An aspartate on a helix crowded with glutamates marks this site on a bacterial DUF4325 domain-containing protein, and the binder facing it is a nanobody. All structures and binding effects here are model predictions, so experiments might show something different.

The target: MKGKVIDVKQTCPFPGGRSRSDGPGNAEEFREDVLQPALESEKFVTLDFSGIYGVGASFLEEAFGGLRRVHGYSQEELITRLNVIADTDIERTLIINSIKNYTKLP

The starting nanobody: QVQLVESGGGLVQPGGSLRLSCAASGSDIRYNSLGWYRQAPGKQRELVAHINRYGRITYADSVKGRFTISRDNAKNTVYLQMNSLKPEDTAVYYCNERRLTYNPDRPDTLTLKPSWGQGTQVTVSS

Predicted starting complex, target first:
């Protein structure tokens, strides 16, 4: 486990929606208030998705793809600096693949 | 220990303008995410405007083109300029700050810590 841990259940217990105007648990809020500040202060960050149900593709795309679009991170940087914990290996792999897939150049 | 104090609310006629201020103490707003929310009687609190630490801004659709959020880092204050006010804008307006910090009981863990002001009333009535 590398770097500081973000407890996703504490910061975003019911992930859903893309924009702050979509309400609590939106991906923009998670990216801007949690992911980006953590990546600025820490070399490595571990995202702990334990206890999270139903994370959708729209949320994951906005959170991770948005790091590229809004803050200019490269895919290689994000894959290197972000680690994932989840309840099962299947869930962990799905989130890791989302990071890879949504941070690719078009 | 973080305190947010809103001011600038009041009674105004439709089409009028108000400027809300939120003075922060106990935190440095340059490093935090800041927003204005509002709550009308019998309704849930809703986002009005938000500005992140990099200057990126989000507005609710109902206020776009009429409201402007800004901040003055030297005064540690965030503002909401409200123009072309409508009766539907009547609500208590709350300032919010979100800060990512270290958990003192779990030093390898980051936690998100929000702070809220007490609110300021805006009434738009003829």
């Amino acid at each position: 486990m590398k770097g500081k841990v973000i407890d996703v259940k504490q910061t975003c217990p019911f992930p859903g929606g893309r924009s702050r105007s979509d309400g609590p648990g939106n991906a923009e809020e998670f990216r801007e208030d949690v992911l980006q500040p953590a990546l600025e202060s820490e070399k490595f960050v571990t995202l702990d998705f334990s206890g999270i149900y139903g994370v959708g593709a729209s949320f994951l795309e906005e959170a991770f793809g948005g790091l590229r679009r809004v803050h200019g991170y490269s895919q290689e940087e994000l894959i290197t600096r972000l680690n994932v914990i989840a309840d099962t290996d299947i869930e962990r792999t799905l989130i890791i693949n989302s990071i890879k897939n949504y941070t690719k150049l078009p | 220990q973080v305190q947010l104090v809103e001011s600038g609310g009041g009674l105004v006629q439709p089409g009028g303008s108000l400027r809300l201020s939120c003075a922060a103490s106990g935190s440095d707003i340059r490093y935090n995410s800041l927003g204005w929310y509002r709550q009308a009687p019998g309704k849930q609190r809703e986002l009005v405007a938000h500005i992140n630490r990099y200057g990126r801004i989000t507005y609710a659709d109902s206020v776009k083109g009429r409201f402007t959020i800004s901040r003055d880092n030297a005064k540690n204050t965030v503002y909401l300029q409200m123009n072309s006010l409508k009766p539907e804008d009547t609500a208590v307006y709350y300032c919010n700050e979100r800060r990512l910090t270290y958990n003192p009981d779990r030093p390898d863990t980051l936690t998100l810590k929000p702070s809220w002001g007490q609110g300021t009333q805006v009434t738009v009535s003829s």

Numbering is sequential along each chain, not by an antibody scheme. Mutations are always in the nanobody, and the residues they contact are the target's. The baseline is the best design so far.

Q: Does S33L+Y54W+Y102W+L110K bring stronger predicted binding than the start? S33 in CDR1 hydrogen-bonds to target R20 and D33, and Y54 in CDR2 to E40. In CDR3, Y102 and L110 lie against K4.

A: No, predicted binding weakens, and the pose is uncertain. Leucine cannot make serine's hydrogen bonds and K110 might repel target K4, but the trial singles out neither.

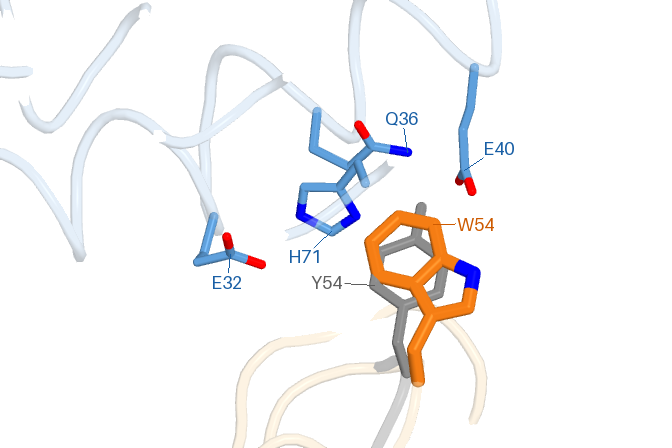
Y54W overlaid on the earlier pose, with the old side chain gray, the new one orange, and target E32, Q36, E40 and H71 blue. These views use one predicted model apiece and draw its polar contacts as dashes; the description keeps to bonds found in a majority of the models.

Q: What does R53G do to predicted binding? R53 in CDR2 forms a salt bridge with target E40.

A: It weakens predicted binding and leaves no reliable pose. Glycine gives up the charge pair and may loosen the loop.

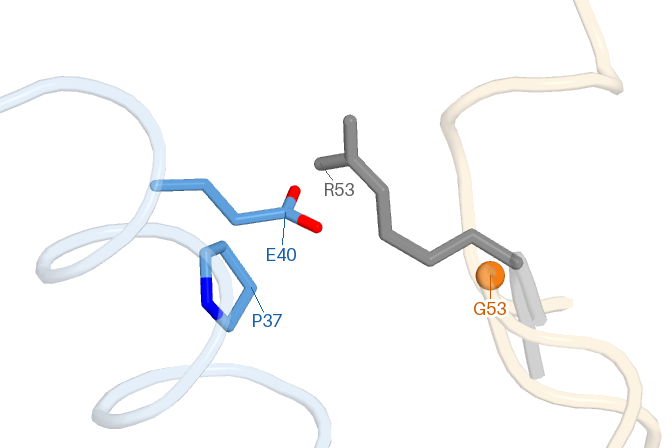
R53G overlaid on the earlier pose, with target P37 and E40.

Q: Is N52T+R98K expected to keep, gain or lose binding? N52 hydrogen-bonds to target E32. R98 in CDR3 pairs with E29 and D33 but sits near the like-charged R20.

A: It is likely to gain, and becomes the baseline. T52 rests against E32 and K98 against E29. Easing repulsion from R20 may outweigh the lost salt bridges, though either mutation could be responsible.

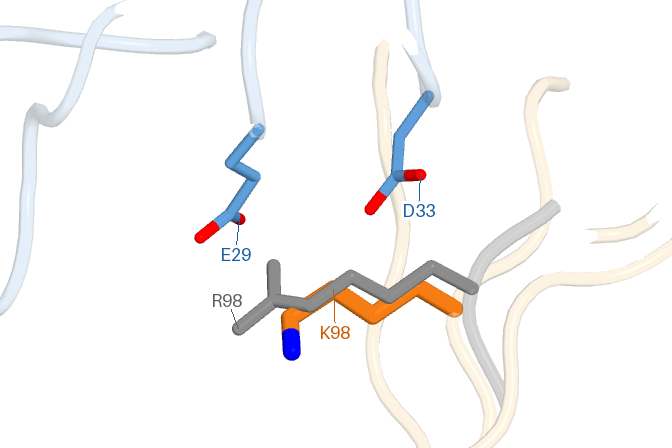
R98K with target E29 and D33.

Q: Is D108S+T111V+K113E+P114D favourable or unfavourable? In CDR3, D108 pairs backbone to backbone with target V5, T111 grazes Q10 and T11, and K113 and P114 make no lasting contact.

A: Favourable in the model, so all four are carried forward. S108 keeps the backbone pairing, V111 packs against Q10, and nanobody P107 regains a backbone bond to K4 lost with the previous change. The loop may sit better along the target's strand.

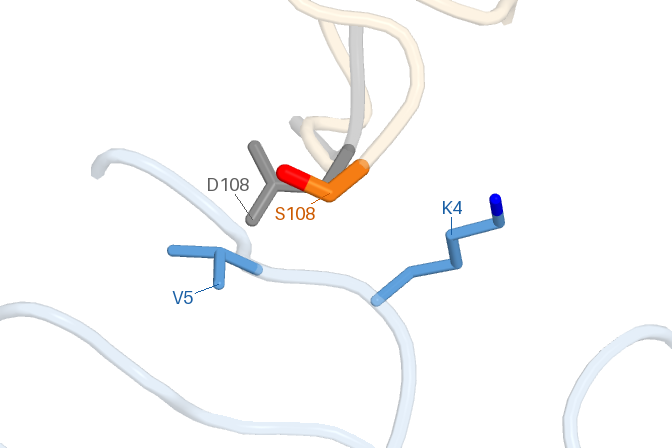
D108S with target K4 and V5.

Q: Is Y54F+Y102P predicted to bind more strongly than the baseline? Y54 lies against target Q36, E40 and H71 and hydrogen-bonds to E40. Y102 touches K4 and hydrogen-bonds to E42.

A: Yes, stronger binding is predicted, and this is the new baseline. F54 still covers Q36 and E40, while P102 has no steady partner. Lost contacts do not explain a gain, but proline may stiffen CDR3 usefully.

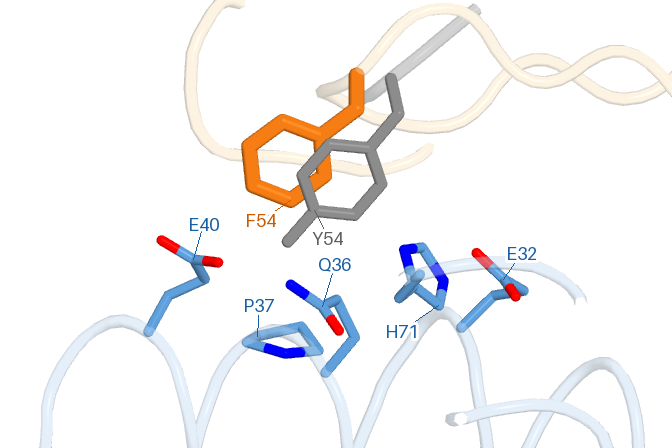
Y54F with target E32, Q36, P37, E40 and H71.

Q: What does F54Y+S108R do to modelled binding? F54 rests on target Q36 and E40, and S108 pairs with the V5 backbone.

A: Nothing notable; predicted binding holds steady and the baseline stays. Y54 hydrogen-bonds to Q36 and E40, and R108 reaches the backbone of M1 and G3. Such bonds may merely replace bonds to water.

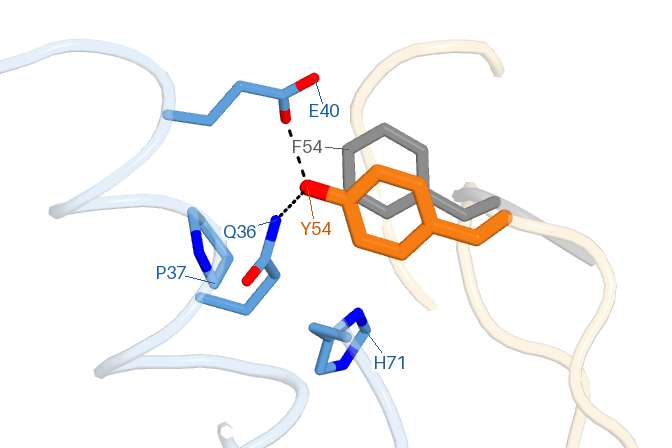
F54Y with target Q36, P37, E40 and H71.

Q: Is L100W+R106L expected to keep, gain or lose binding? In CDR3, L100 nestles against target V34, P37 and A38, while R106 skims D7 and Q10.

A: It is likely to lose a great deal, and its placement is doubtful. Tryptophan may overfill the small nonpolar patch, and leucine removes a positive charge near D7.

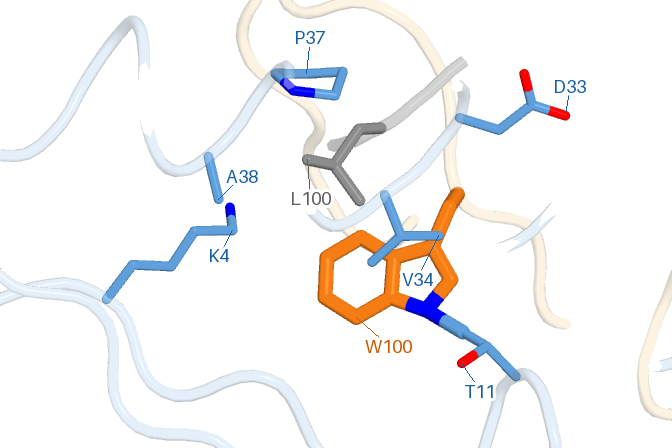
L100W with target K4, T11, D33, V34, P37 and A38.

Q: Is K98D+T109Y favourable or unfavourable? K98 lies against target E29, and T109 only brushes V5, D7 and Q10.

A: Very unfavourable in the model, with no dependable pose. Aspartate would face the acidic E29 and D33, so repulsion is plausible, though the bulky tyrosine could contribute.

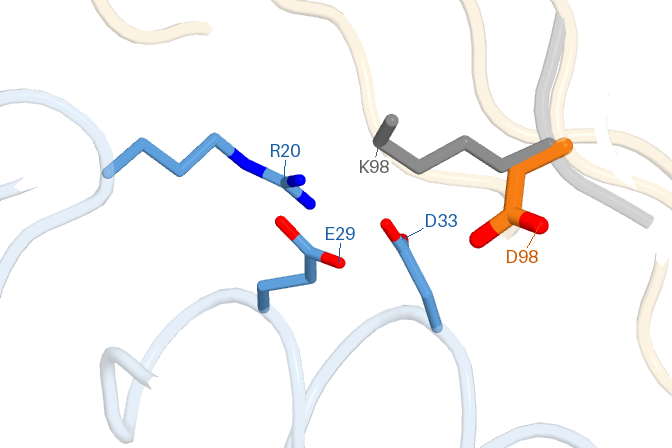
K98D overlaid on the earlier pose, with target R20, E29 and D33.

Q: Does R53S improve on the baseline? At this stage R53 makes only glancing contact with target P37.

A: No, predicted binding weakens sharply. S53 has no steady partner, and CDR3 actually gains contacts with target I6 and D7, so contacts do not explain the drop. Since glycine also fared badly, arginine's length or its charge near an acidic surface may matter.

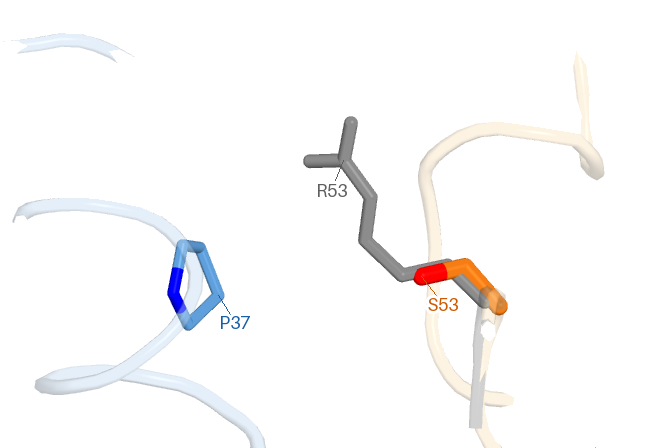
R53S with target P37.

Q: What does F54K+N103G+V111I+L112F do to computed binding? F54 covers target Q36 and E40, N103 and V111 touch Q10, and L112 in CDR3 packs against E29, D33 and V34.

A: It greatly weakens predicted binding, and the pose is unresolved. Losing the ring at 54, loosening the loop with glycine or crowding V34 could each contribute.

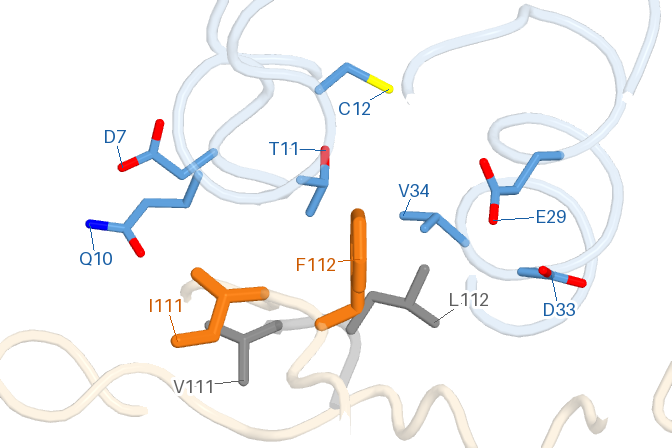
L112F and V111I with target D7, Q10, T11, C12, E29, D33 and V34.

Q: Is F54K+T58I+P107A+T109Y expected to keep, gain or lose binding? F54 meets target Q36 and E40, T58 hydrogen-bonds to E28, P107 bonds to K4 through its backbone, and T109 grazes the strand.

A: It is likely to lose heavily, with no trustworthy pose. Isoleucine lacks the hydroxyl for E28. F54K and T109Y have each appeared in another large loss, but never alone.

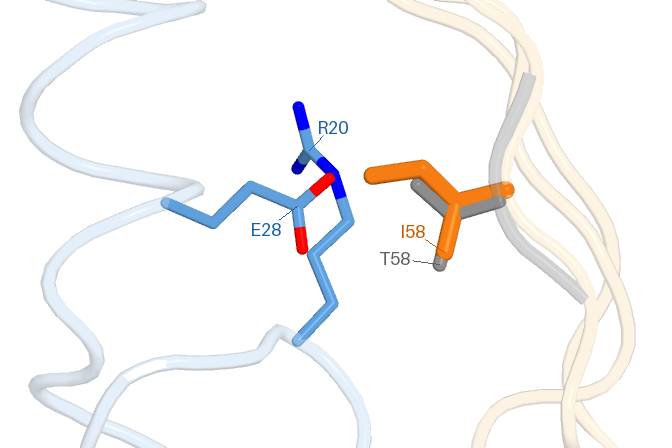
T58I overlaid on the earlier pose, with target R20 and E28.

Q: Is F54Q+L112I favourable or unfavourable? F54 lies on target Q36 and E40, and L112 on E29, D33 and V34.

A: Unfavourable, as modelled. Q54 hydrogen-bonds to E40 and H71, I112 touches T11 instead of E29, and nanobody T58 loses its bond to E28. The new polar bonds may not repay the loss of the ring's packing.

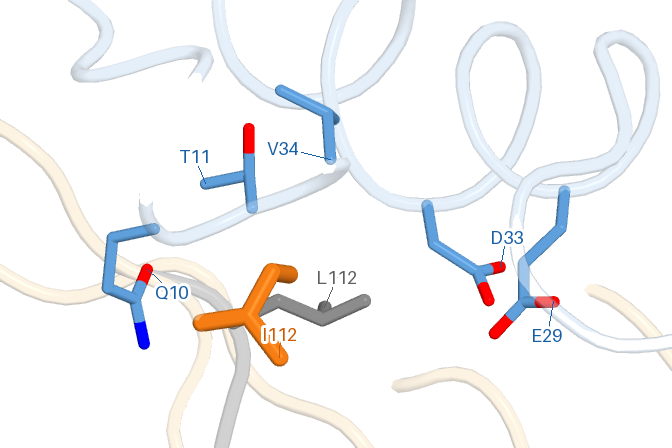
L112I with target Q10, T11, E29, D33 and V34.

Q: Is R106F+L112K predicted to bind more strongly than the baseline? R106 lightly touches target D7 and Q10, while L112 covers V34 and the neighbouring acids.

A: No, predicted binding is much weaker and the pose unclear. Despite those acids, lysine may be a poor partner for the nonpolar V34, and the charge near D7 is also gone.

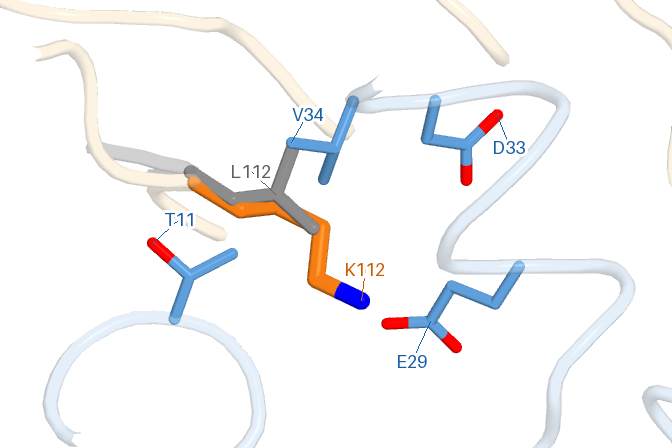
L112K overlaid on the earlier pose, with target T11, E29, D33 and V34.

Q: What does S33L+T52S do to modelled binding? Nanobody S33 hydrogen-bonds to target D33, and T52 rests against E32.

A: It weakens predicted binding severely, leaving the placement in doubt. Leucine would deprive the aspartate of a partner, as it may have in the first trial, while serine offers E32 less surface.

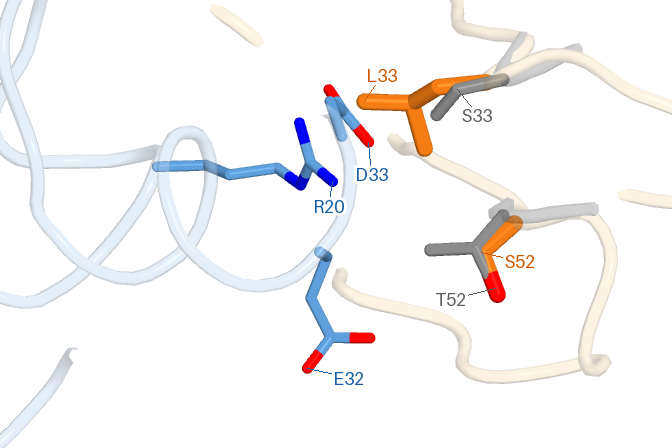
S33L and T52S overlaid on the earlier pose, with target R20, E32 and D33.

Q: Is R56K+L100Y+P107I+L112R expected to keep, gain or lose binding? R56 in CDR2 pairs with target E28 and lies against E32 and V70. L100 and L112 share V34, and P107 bonds to K4.

A: A large loss is likely, and no convincing pose emerges. Replacing both leucines with larger, more polar residues may spoil the packing around V34, although the other mutations cannot be cleared.

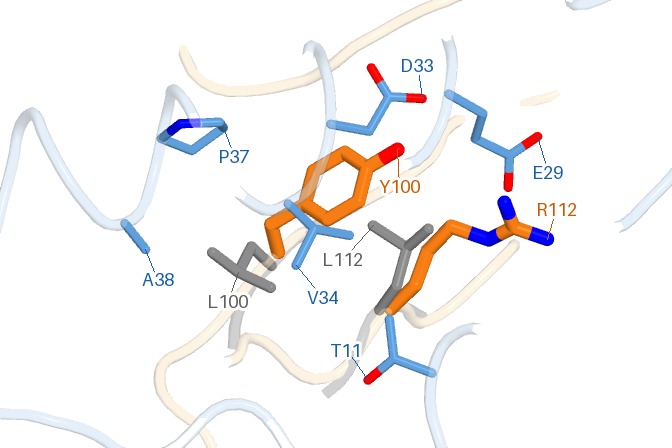
L100Y and L112R overlaid on the earlier pose, with target T11, E29, D33, V34, P37 and A38.

Q: Is T52D+T58S+S108T+L112D favourable or unfavourable? T52 touches target E32, T58 bonds to E28, S108 pairs with V5, and L112 meets E29, D33 and V34.

A: Strongly unfavourable by prediction, with an uncertain pose. Both new aspartates would face acidic residues, making repulsion the likeliest reason.

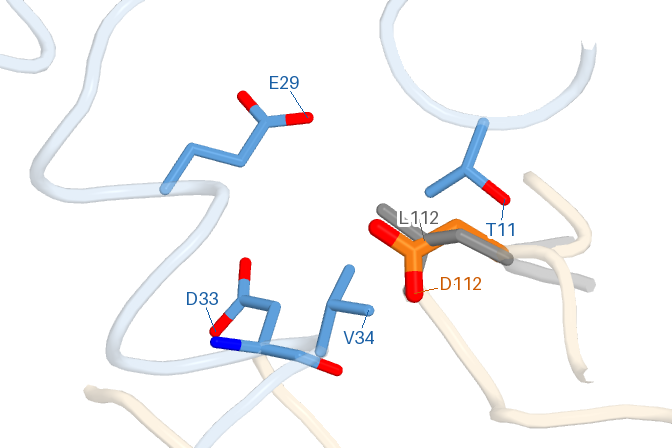
L112D overlaid on the earlier pose, with target T11, E29, D33 and V34.

Q: Does N103P bring stronger predicted binding than the baseline? N103 in CDR3 scarcely reaches target Q10.

A: Yes, predicted binding strengthens, and it becomes the baseline. P103 has no steady contact itself, but nanobody K98 gains a salt bridge to E29, L110 a backbone pairing with D7, and L112 a backbone bond to T11. Proline probably holds the loop in a shape that fits.

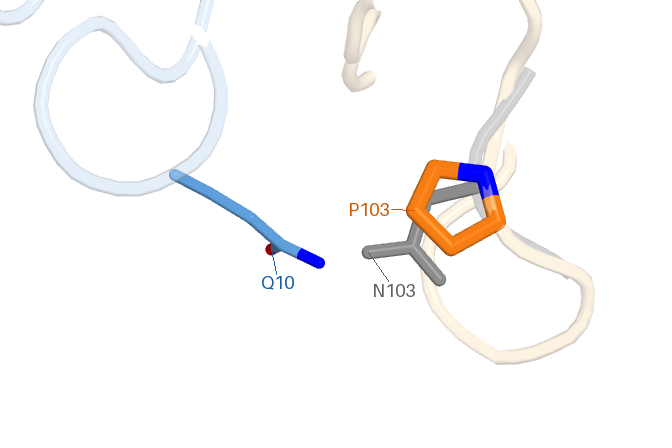
N103P with target Q10.

Q: What does R53Q+L100I+R106Y+T109S do to computed binding? R53 rests on target P37, and L100 on V34, P37 and A38. R106 now pairs with D7 and bonds to Q10, while T109 skims V5 and D7.

A: It weakens predicted binding greatly, and the pose is unreliable. Two positive charges leave an acidic site, and isoleucine's branching may fit the patch poorly.

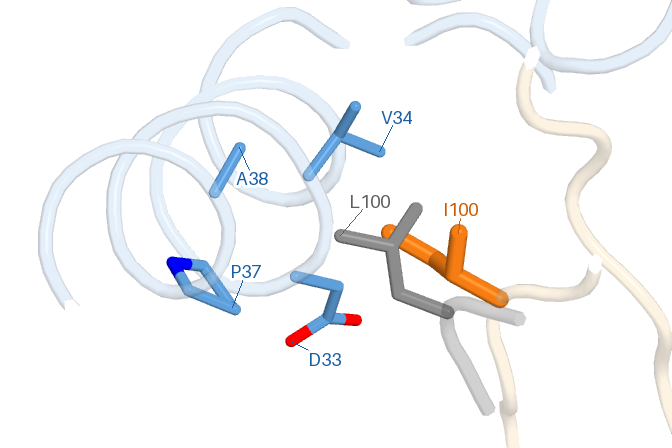
L100I overlaid on the earlier pose, with target D33, V34, P37 and A38.

Q: Is R56S+V111I expected to keep, gain or lose binding? R56 now forms a salt bridge with target E32 and packs against V70, close to R31. V111 touches Q10.

A: It is likely to lose. I111 still meets Q10, whereas S56 has no lasting contact, which suggests that the arginine's reach outweighs any repulsion from R31.

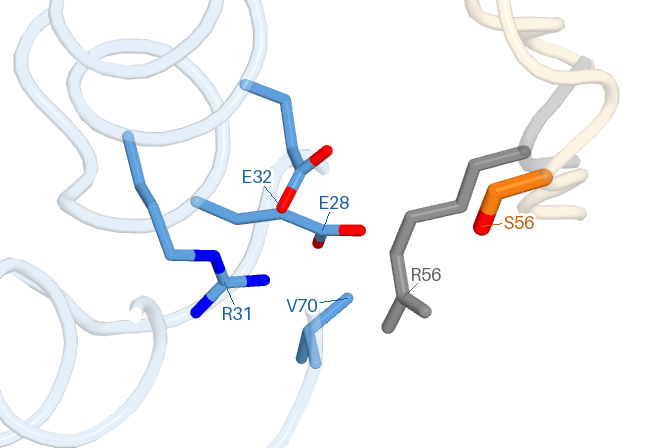
R56S with target E28, R31, E32 and V70.

The best design overall carries N52T+Y54F+R98K+Y102P+N103P+D108S+T111V+K113E+P114D. It has a confidently modelled interface and is predicted to bind far better than the start.

Its sequence: QVQLVESGGGLVQPGGSLRLSCAASGSDIRYNSLGWYRQAPGKQRELVAHITRFGRITYADSVKGRFTISRDNAKNTVYLQMNSLKPEDTAVYYCNEKRLTPPPDRPSTLVLEDSWGQGTQVTVSS

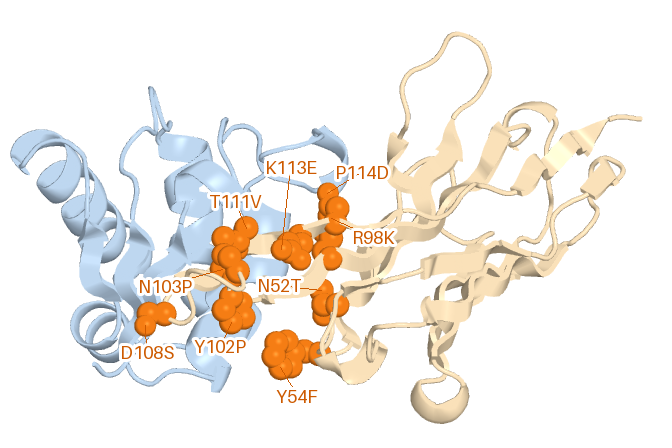
The final complex, with the target pale blue, the nanobody pale orange, and side chains that differ from the start as orange spheres.

The predictions favour a binder that pairs its backbone with the target's strand at V5 and D7, here through residues 108 and 110. Proline at 103 appears to support this from a distance. They also favour leucines at 100 and 112 around target V34 and an aromatic ring at 54 over Q36 and E40, although these positions were only changed alongside others.

Near the target's acids, the favoured design keeps arginine at 53, 56 and 106, lysine at 98, and small hydroxyl side chains at 33 and 58 for target D33 and E28. The predictions argue against shrinking R53 and, less directly, against placing acids opposite E29, E32 and D33 or putting bulk or charge where the two leucines sit.